Scientist: The target is EA412_04760, a UPF0102 protein from Bacteroidota. The site covers several strands, the neighboring loops and part of a helix.

The target sequence is: MSMENLEKGKKGEKLAKEYLLNKGYSIIAENWRSGRSEIDIIAKIENTLVFAEVKTRSTDYFGHPEESIGKQKKKMLQRGANNFLEDYAFEVEVRFDVISIIITNTQRKIYHIEDAFFMIEDDEGFRSVD

The starting design, a helical minibinder of 67 residues, is: QSLLDDLLYILGILQDLMEEAGATPEEAEEFYRRFGEIVANPQPDVFEQIQALVKDLSRRIRARRRQ

Backbone model:
């Protein structure tokens, strides 16, 4: 693990936050942790609570497939969202987004993928990680 | 990076997410067909079209899996 990768991750999360703020979201939490779960950004727009994962692509992403969102990462994200919602006092719709940030030497591009196939099992309470 | 490279990167992310969401073979086939149609002749609003596809299928998969 290099300091360069940490700096790119921090830069991507900063860009995602600025993007969301410019789009009218309010930021509820950043890097929210509960147990082993961490959620990059928790945001709100109108009556929707949004759990967003930030994916920052470097120039060498194509050579490293385990940097994709894996099964274990998704299980931890779902668990974290459920844990956050247990203490959230307001009735809201829930959405899971991915914010893809592509940083090259000459460009920064942001692709916000809303409602990105994640399932939160709110009527079952707790969902099995398997 | 070209638009095609970005779309392939995005496709990879969506592919993983769709599988983890428990998409049926029919839902996956529909996604790939519609994604392919969008990117075969990309319009200026290509990302908006991809976003609409994702929202449509995500909503349908979520509704099918929910009681």
């Amino acid at each position: 693990m290099s300091m360069e990768n940490l700096e790119k991750g921090k830069k991507g999360e900063k860009l995602a936050k600025e993007y969301l703020l410019n789009k009218g979201y309010s930021i509820i939490a950043e890097n929210w942790r509960s147990g082993r779960s961490e959620i990059d950004i928790i945001a709100k727009i109108e009556n929707t609570l949004v759990f967003a994962e930030v994916k920052t692509r470097s120039t060498d992403y194509f050579g490293h497939p385990e940097e994709s969102i894996g099964k274990q990462k998704k299980k931890m994200l779902q668990r974290g969202a459920n844990n956050f919602l247990e203490d959230y006092a307001f009735e809201v719709e829930v959405r899971f987004d991915v914010i893809s940030i592509i940083i090259t030497n000459t460009q920064r591009k942001i692709y916000h993928i809303e409602d990105a196939f994640f399932m939160i099992e709110d009527d079952e309470g707790f969902r099995s990680v398997d | 990076q070209s638009l095609l490279d970005d779309l392939l990167y995005i496709l990879g992310i969506l592919q993983d997410l769709m599988e983890e969401a428990g998409a049926t073979p029919e839902e996956a086939e529909e996604f790939y067909r519609r994604f392919g149609e969008i990117v075969a002749n990309p319009q200026p609003d290509v990302f908006e079209q991809i976003q609409a596809l994702v929202k449509d299928l995500s909503r349908r998969i979520r509704a099918r899996r929910r009681q």

Colleague: All structures and binding effects here are computed rather than measured. The binder faces the site with helices 1 and 3, and each candidate is built on the current lead, the best design so far.

Scientist: In helix 1, binder Y9 rests against target R57 and I102. Evaluate Y9->W: is it predicted to be a better binder, worse or equivalent?

Colleague: A better binder by prediction, and it becomes the current lead. W9 keeps both contacts, reaches target Y61 and P65, and hydrogen-bonds to S100. The larger ring probably covers more surface, although binder F47 loses touch with target H112 and I113.

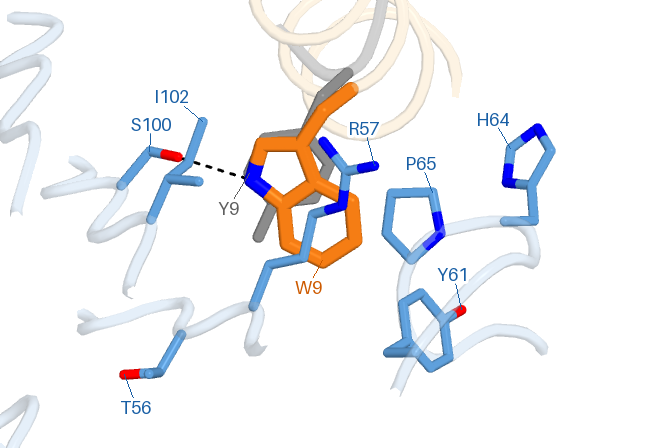
Y9->W near target R57, Y61, P65, S100 and I102, with the old side chain gray, the new one orange and target residues blue. Each close-up shows one of several predicted models, with close polar atoms joined by dashes; the text follows the consensus of the predictions, so the two can differ.

Scientist: D6->E + W9->F replaces that tryptophan along with binder D6, which touches target I102, salt-bridges K109 and hydrogen-bonds to Y111. Does this candidate lose predicted affinity?

Colleague: Yes, predicted affinity is lost. E6 keeps the aspartate's contacts, while F9 retains only target R57 and I102. That suggests the smaller ring is the cause, but the pair doesn't isolate it.

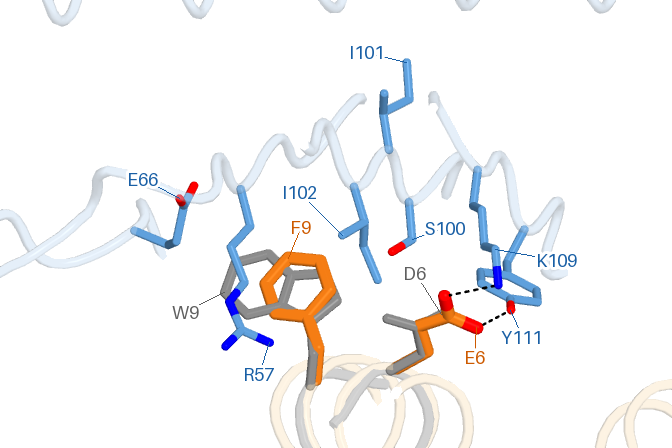
D6->E + W9->F near target R57, I102, K109 and Y111.

Scientist: In helix 3, binder Q51 lies against target E114 and hydrogen-bonds to its backbone. Tell me whether Q51->R loses or gains affinity relative to the current lead.

Colleague: It is predicted to lose affinity. R51 only grazes target H112 and I113 and forms no salt bridge with E114. Giving up the backbone bond is the likely cost.

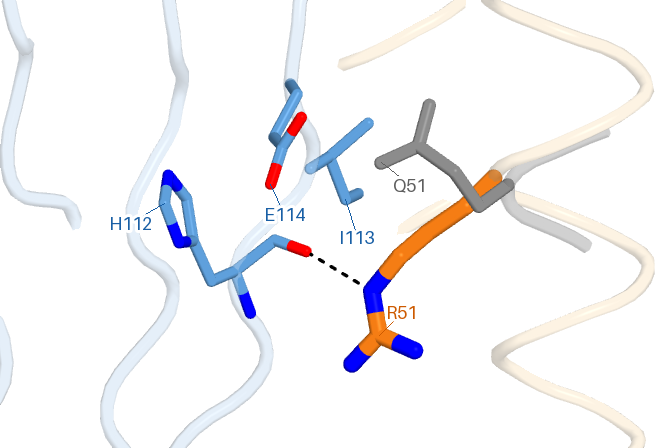
Q51->R beside target H112, I113 and E114.

Scientist: D6->G + R66->Y changes the aspartate that holds target K109 and Y111, plus a helix 3 arginine with no lasting target contact. What's the binding verdict?

Colleague: Unfavorable: much weaker predicted binding. The binder can't be placed reliably, so there are no contacts to read. Glycine removes the acidic side chain and may loosen helix 1, though Y66 could contribute too.

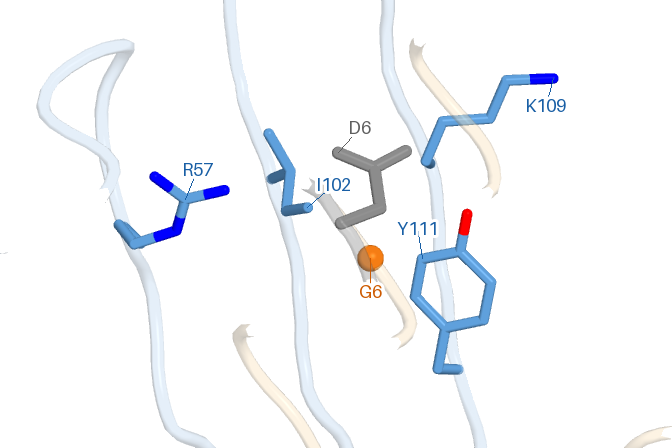
D6->G with target R57, I102, K109 and Y111.

Scientist: The current lead still has Q51, bonded to the backbone of target E114. Evaluate Q51->Y: better, worse or equivalent?

Colleague: A far worse binder in the prediction. Y51 leans on target H112 instead. Both replacements at this position abandon E114, which suggests that glutamine's amide has the right reach for that backbone.

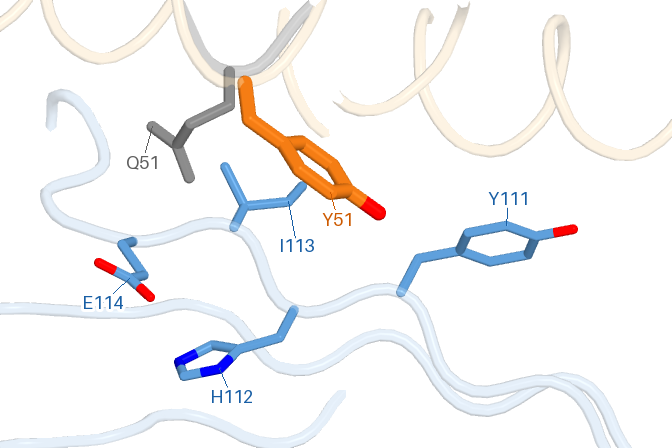
Q51->Y beside target H112, I113 and E114.

Scientist: Binder F47, in helix 3, sits against target Y111. Does F47->M lose affinity?

Colleague: No, it gains predicted affinity, and M47 joins W9 in the current lead. M47 still touches target Y111, while binder W9 loses its bond to target S100. A flexible side chain may fit more comfortably, but the contacts don't explain the gain.

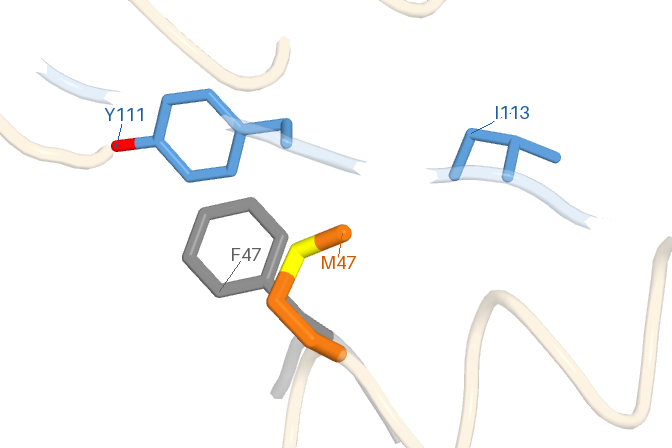
F47->M near target Y111 and I113.

Scientist: Binder D6 still pairs with target K109 and touches I102 and Y111. Tell me whether D6->K loses or gains affinity.

Colleague: It loses a great deal of computed affinity, and no dependable binding arrangement emerges. Lysine would put a positive charge near target K109 and R57, probably turning attraction into repulsion.

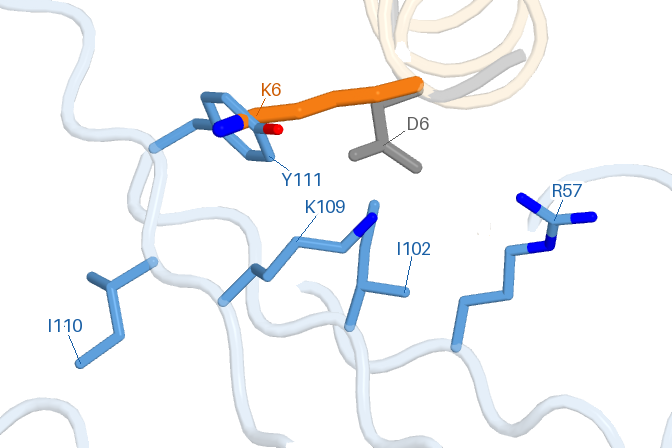
D6->K laid onto the earlier design's pose, near target R57, K109 and Y111.

Scientist: Binder E20 touches target K71 and K74 and bonds to the K71 backbone. Binder S58 bonds to the backbones of target D115 and F117. What's the verdict on E20->A + S58->N?

Colleague: Favorable: stronger predicted binding, so both enter the current lead. A20 nestles against target G70 and K71. N58 bonds to both backbone and side chain of target D115 and touches F118, while binder D16 gains target S68. Compact, helix-friendly alanine could help, as could asparagine's longer polar reach, but their effects can't be separated.

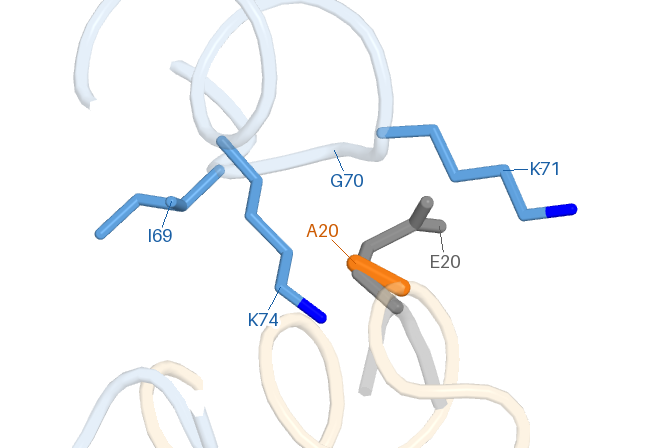
E20->A near target G70, K71 and K74.

Scientist: Binder L57, in helix 3, contacts target F118. Evaluate L57->Q: better, worse or equivalent?

Colleague: About equivalent in predicted binding, so L57 stays. Q57 also meets target F118, suggesting that this contact doesn't require a fully nonpolar side chain.

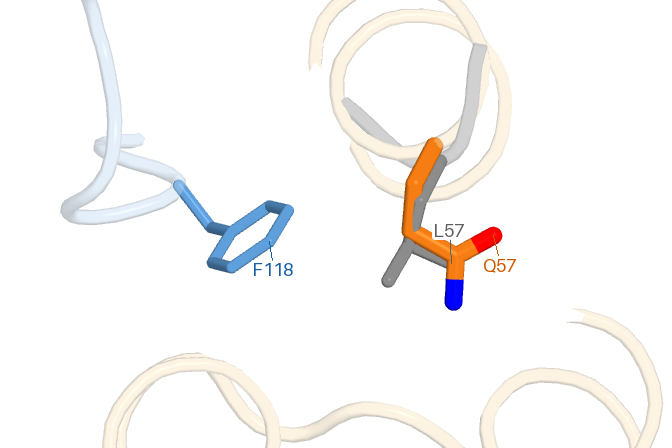
L57->Q beside target F118.

Scientist: Binder L14, in helix 1, presses against target I113. Does L14->A lose affinity?

Colleague: Yes, predicted affinity falls sharply. A14 has no stable target contact, and the binder shifts. Binder W9 and D16 gain hydrogen bonds, but Q51 loses its bond to target E114, and contacts with target K71 and F118 drop away. Leucine's bulk probably helps seat the whole binder.

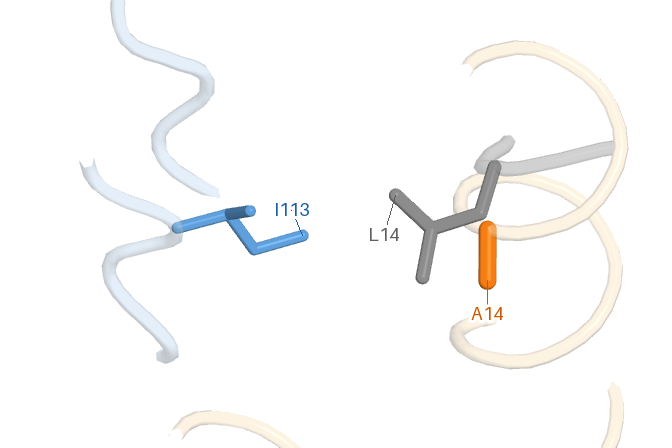
L14->A beside target I113.

Scientist: Further along helix 1, binder A21 touches target F118. Tell me whether A21->R loses or gains affinity.

Colleague: It is predicted to lose heavily. R21 keeps target F118 and bonds to the A116 backbone, but binder A20, L57 and R62 lose their respective links to target K71, F118 and M119. The long side chain may disturb its neighbors' fit.

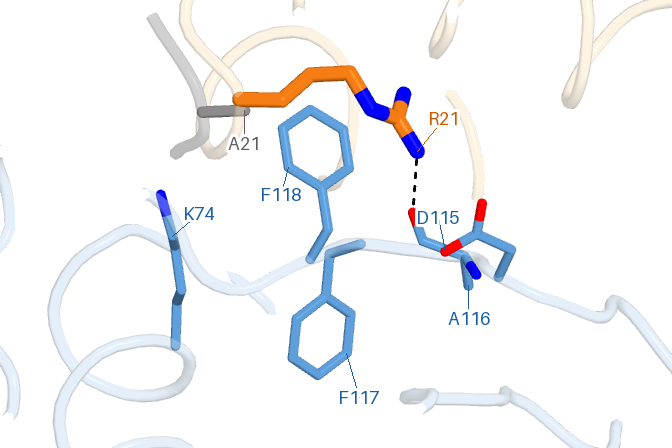
A21->R near target K74, A116 and F118.

Scientist: Binder W9 now lies against target T56, R57 and I102, and binder A20 against target G70 and K71. What's the verdict on W9->F + A20->L?

Colleague: Unfavorable: much weaker modelled binding. F9 touches target K55, R57, S100 and I102, and L20 adds target I69 and K74, so the contacts offer little explanation, although binder R62 loses its bond to target M119. Both candidates with F9 fare worse, but each carries another substitution.

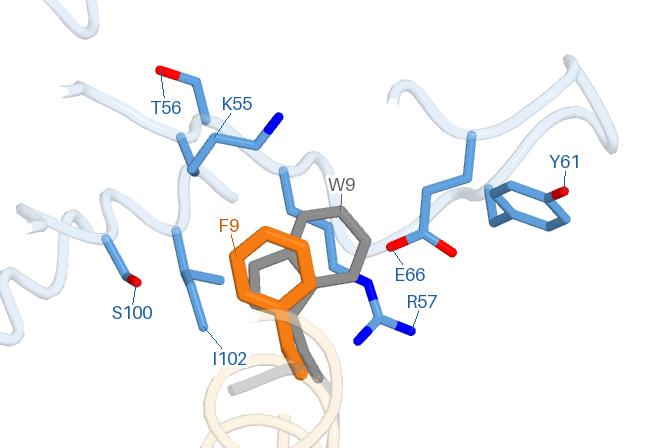
W9->F near target K55, T56, R57, S100 and I102.

Scientist: Binder I13 rests on target K55, and binder A21 on target F118. Evaluate I13->M + A21->E: better, worse or equivalent?

Colleague: A far worse binder by prediction. M13 moves to target V98, and E21 salt-bridges target K74 and touches F117 and F118. Meanwhile, binder L57 and I61 both lose target F118. As with arginine, a bigger residue at 21 may upset the packing there, though M13 could share the blame.

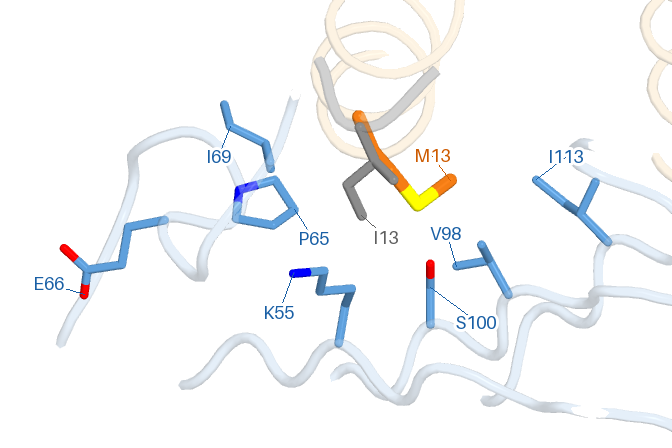
I13->M near target K55, V98 and S100.

Scientist: Binder I10, in helix 1, contacts target Y111. Does I10->L lose affinity?

Colleague: No, predicted affinity is roughly preserved, and the current lead keeps I10. L10 touches target Y111 and also I113. These similarly sized nonpolar side chains seem to serve equally well.

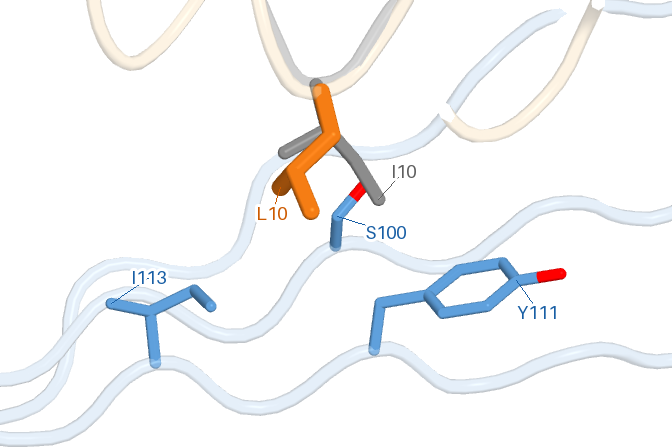
I10->L near target Y111 and I113.

Scientist: I13->T changes only the binder isoleucine lying against target K55. Tell me whether it loses or gains affinity.

Colleague: It loses computed affinity. T13 hydrogen-bonds to target K55, and binder L57 slips off target F118. The polar bond apparently doesn't repay the lost nonpolar packing.

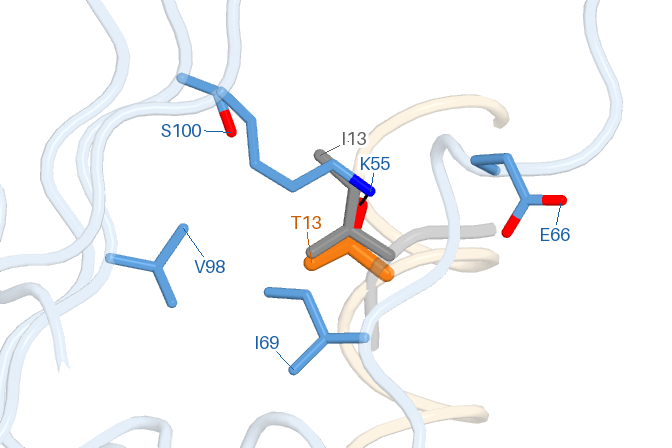
I13->T near target K55, I69 and V98.

Scientist: Binder M18, within helix 1, touches target F118. What's the verdict on M18->P?

Colleague: Unfavorable: weaker binding is expected. P18 makes no lasting target contact. Despite some new contacts elsewhere, binder A21 and L57 also lose target F118, and binder L17 loses target I69. Proline lacks the backbone hydrogen that a helix relies on, so it probably distorts this stretch.

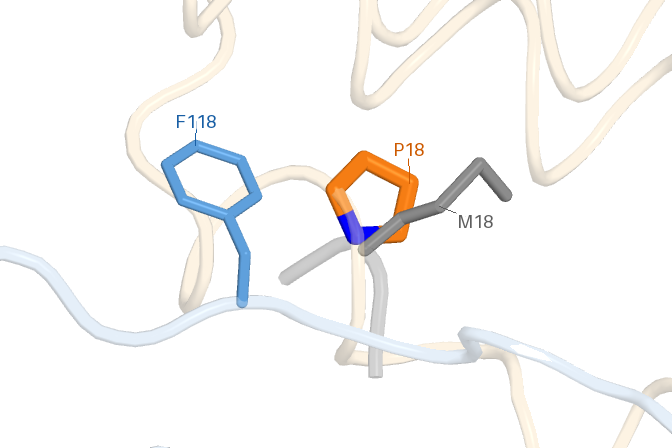
M18->P beside target F118.

Scientist: In the current lead, D6 salt-bridges target R57 and K109 and contacts I102 and Y111, while binder I13 meets target K55. Evaluate D6->S + I13->V: better, worse or equivalent?

Colleague: Far worse in predicted binding. S6 hydrogen-bonds to target K109 and Y111 but has no salt bridges, and V13 merely brushes target V98 and S100. Lost charge, lost bulk or both could account for it.

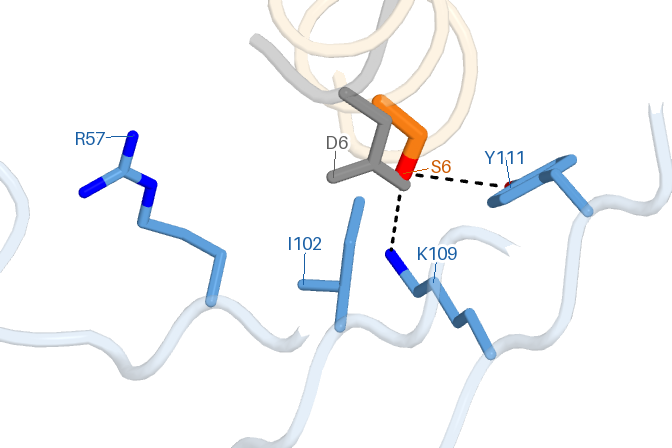
D6->S near target R57, K109 and Y111.

Scientist: Binder L17, in helix 1, sits among target I69, A116, F117 and F118. Does L17->I lose affinity?

Colleague: Yes, predicted affinity is lost. I17 keeps the others but misses target A116, and binder R62 loses its bond to the backbone of target M119. Isoleucine branches closer to the backbone, which may suit this hydrophobic patch less well.

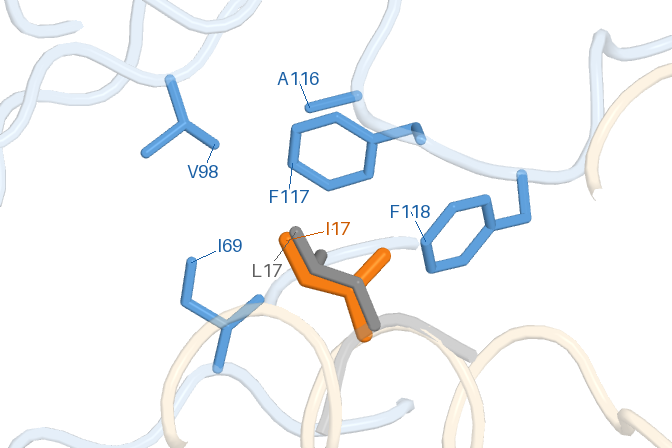
L17->I near target I69, A116, F117 and F118.

Scientist: Which design comes out best overall?

Colleague: The one carrying Y9->W + E20->A + F47->M + S58->N. It is predicted to bind far better than the starting design, and its interface is modelled with confidence.

Its sequence is: QSLLDDLLWILGILQDLMEAAGATPEEAEEFYRRFGEIVANPQPDVMEQIQALVKDLNRRIRARRRQ

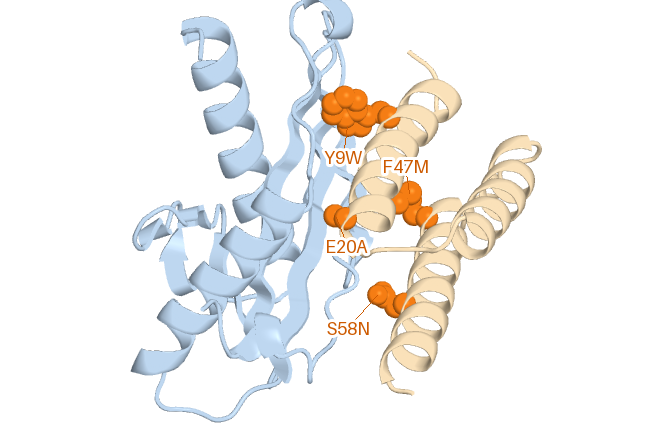
The whole final complex, with the target pale blue, the binder pale orange and side chains that differ from the start as orange spheres.

Scientist: What does this target want from a binder?

Colleague: Along helix 1, the predictions favor aspartate at 6, facing target R57, K109 and Y111, and tryptophan's broad ring at 9, against target R57 and I102. They then favor well-fitted nonpolar side chains: binder I13 on target K55, L14 on target I113, and L17 and M18 around target F118. Alanine suits binder positions 20 and 21.

On helix 3, they favor methionine at 47 against target Y111, and amides at 51 and 58 that bond to target E114 and D115, though N58 and A20 are supported only as a pair. Binder position 10 tolerates leucine, and 57 tolerates glutamine.

They argue against a positive charge at 6, threonine at 13, a shortened side chain at 14, isoleucine at 17, proline at 18, long charged residues at 21, and bulky replacements at 51. In these predictions, a new hydrogen bond or salt bridge doesn't rescue a candidate that also loses packing around target F118.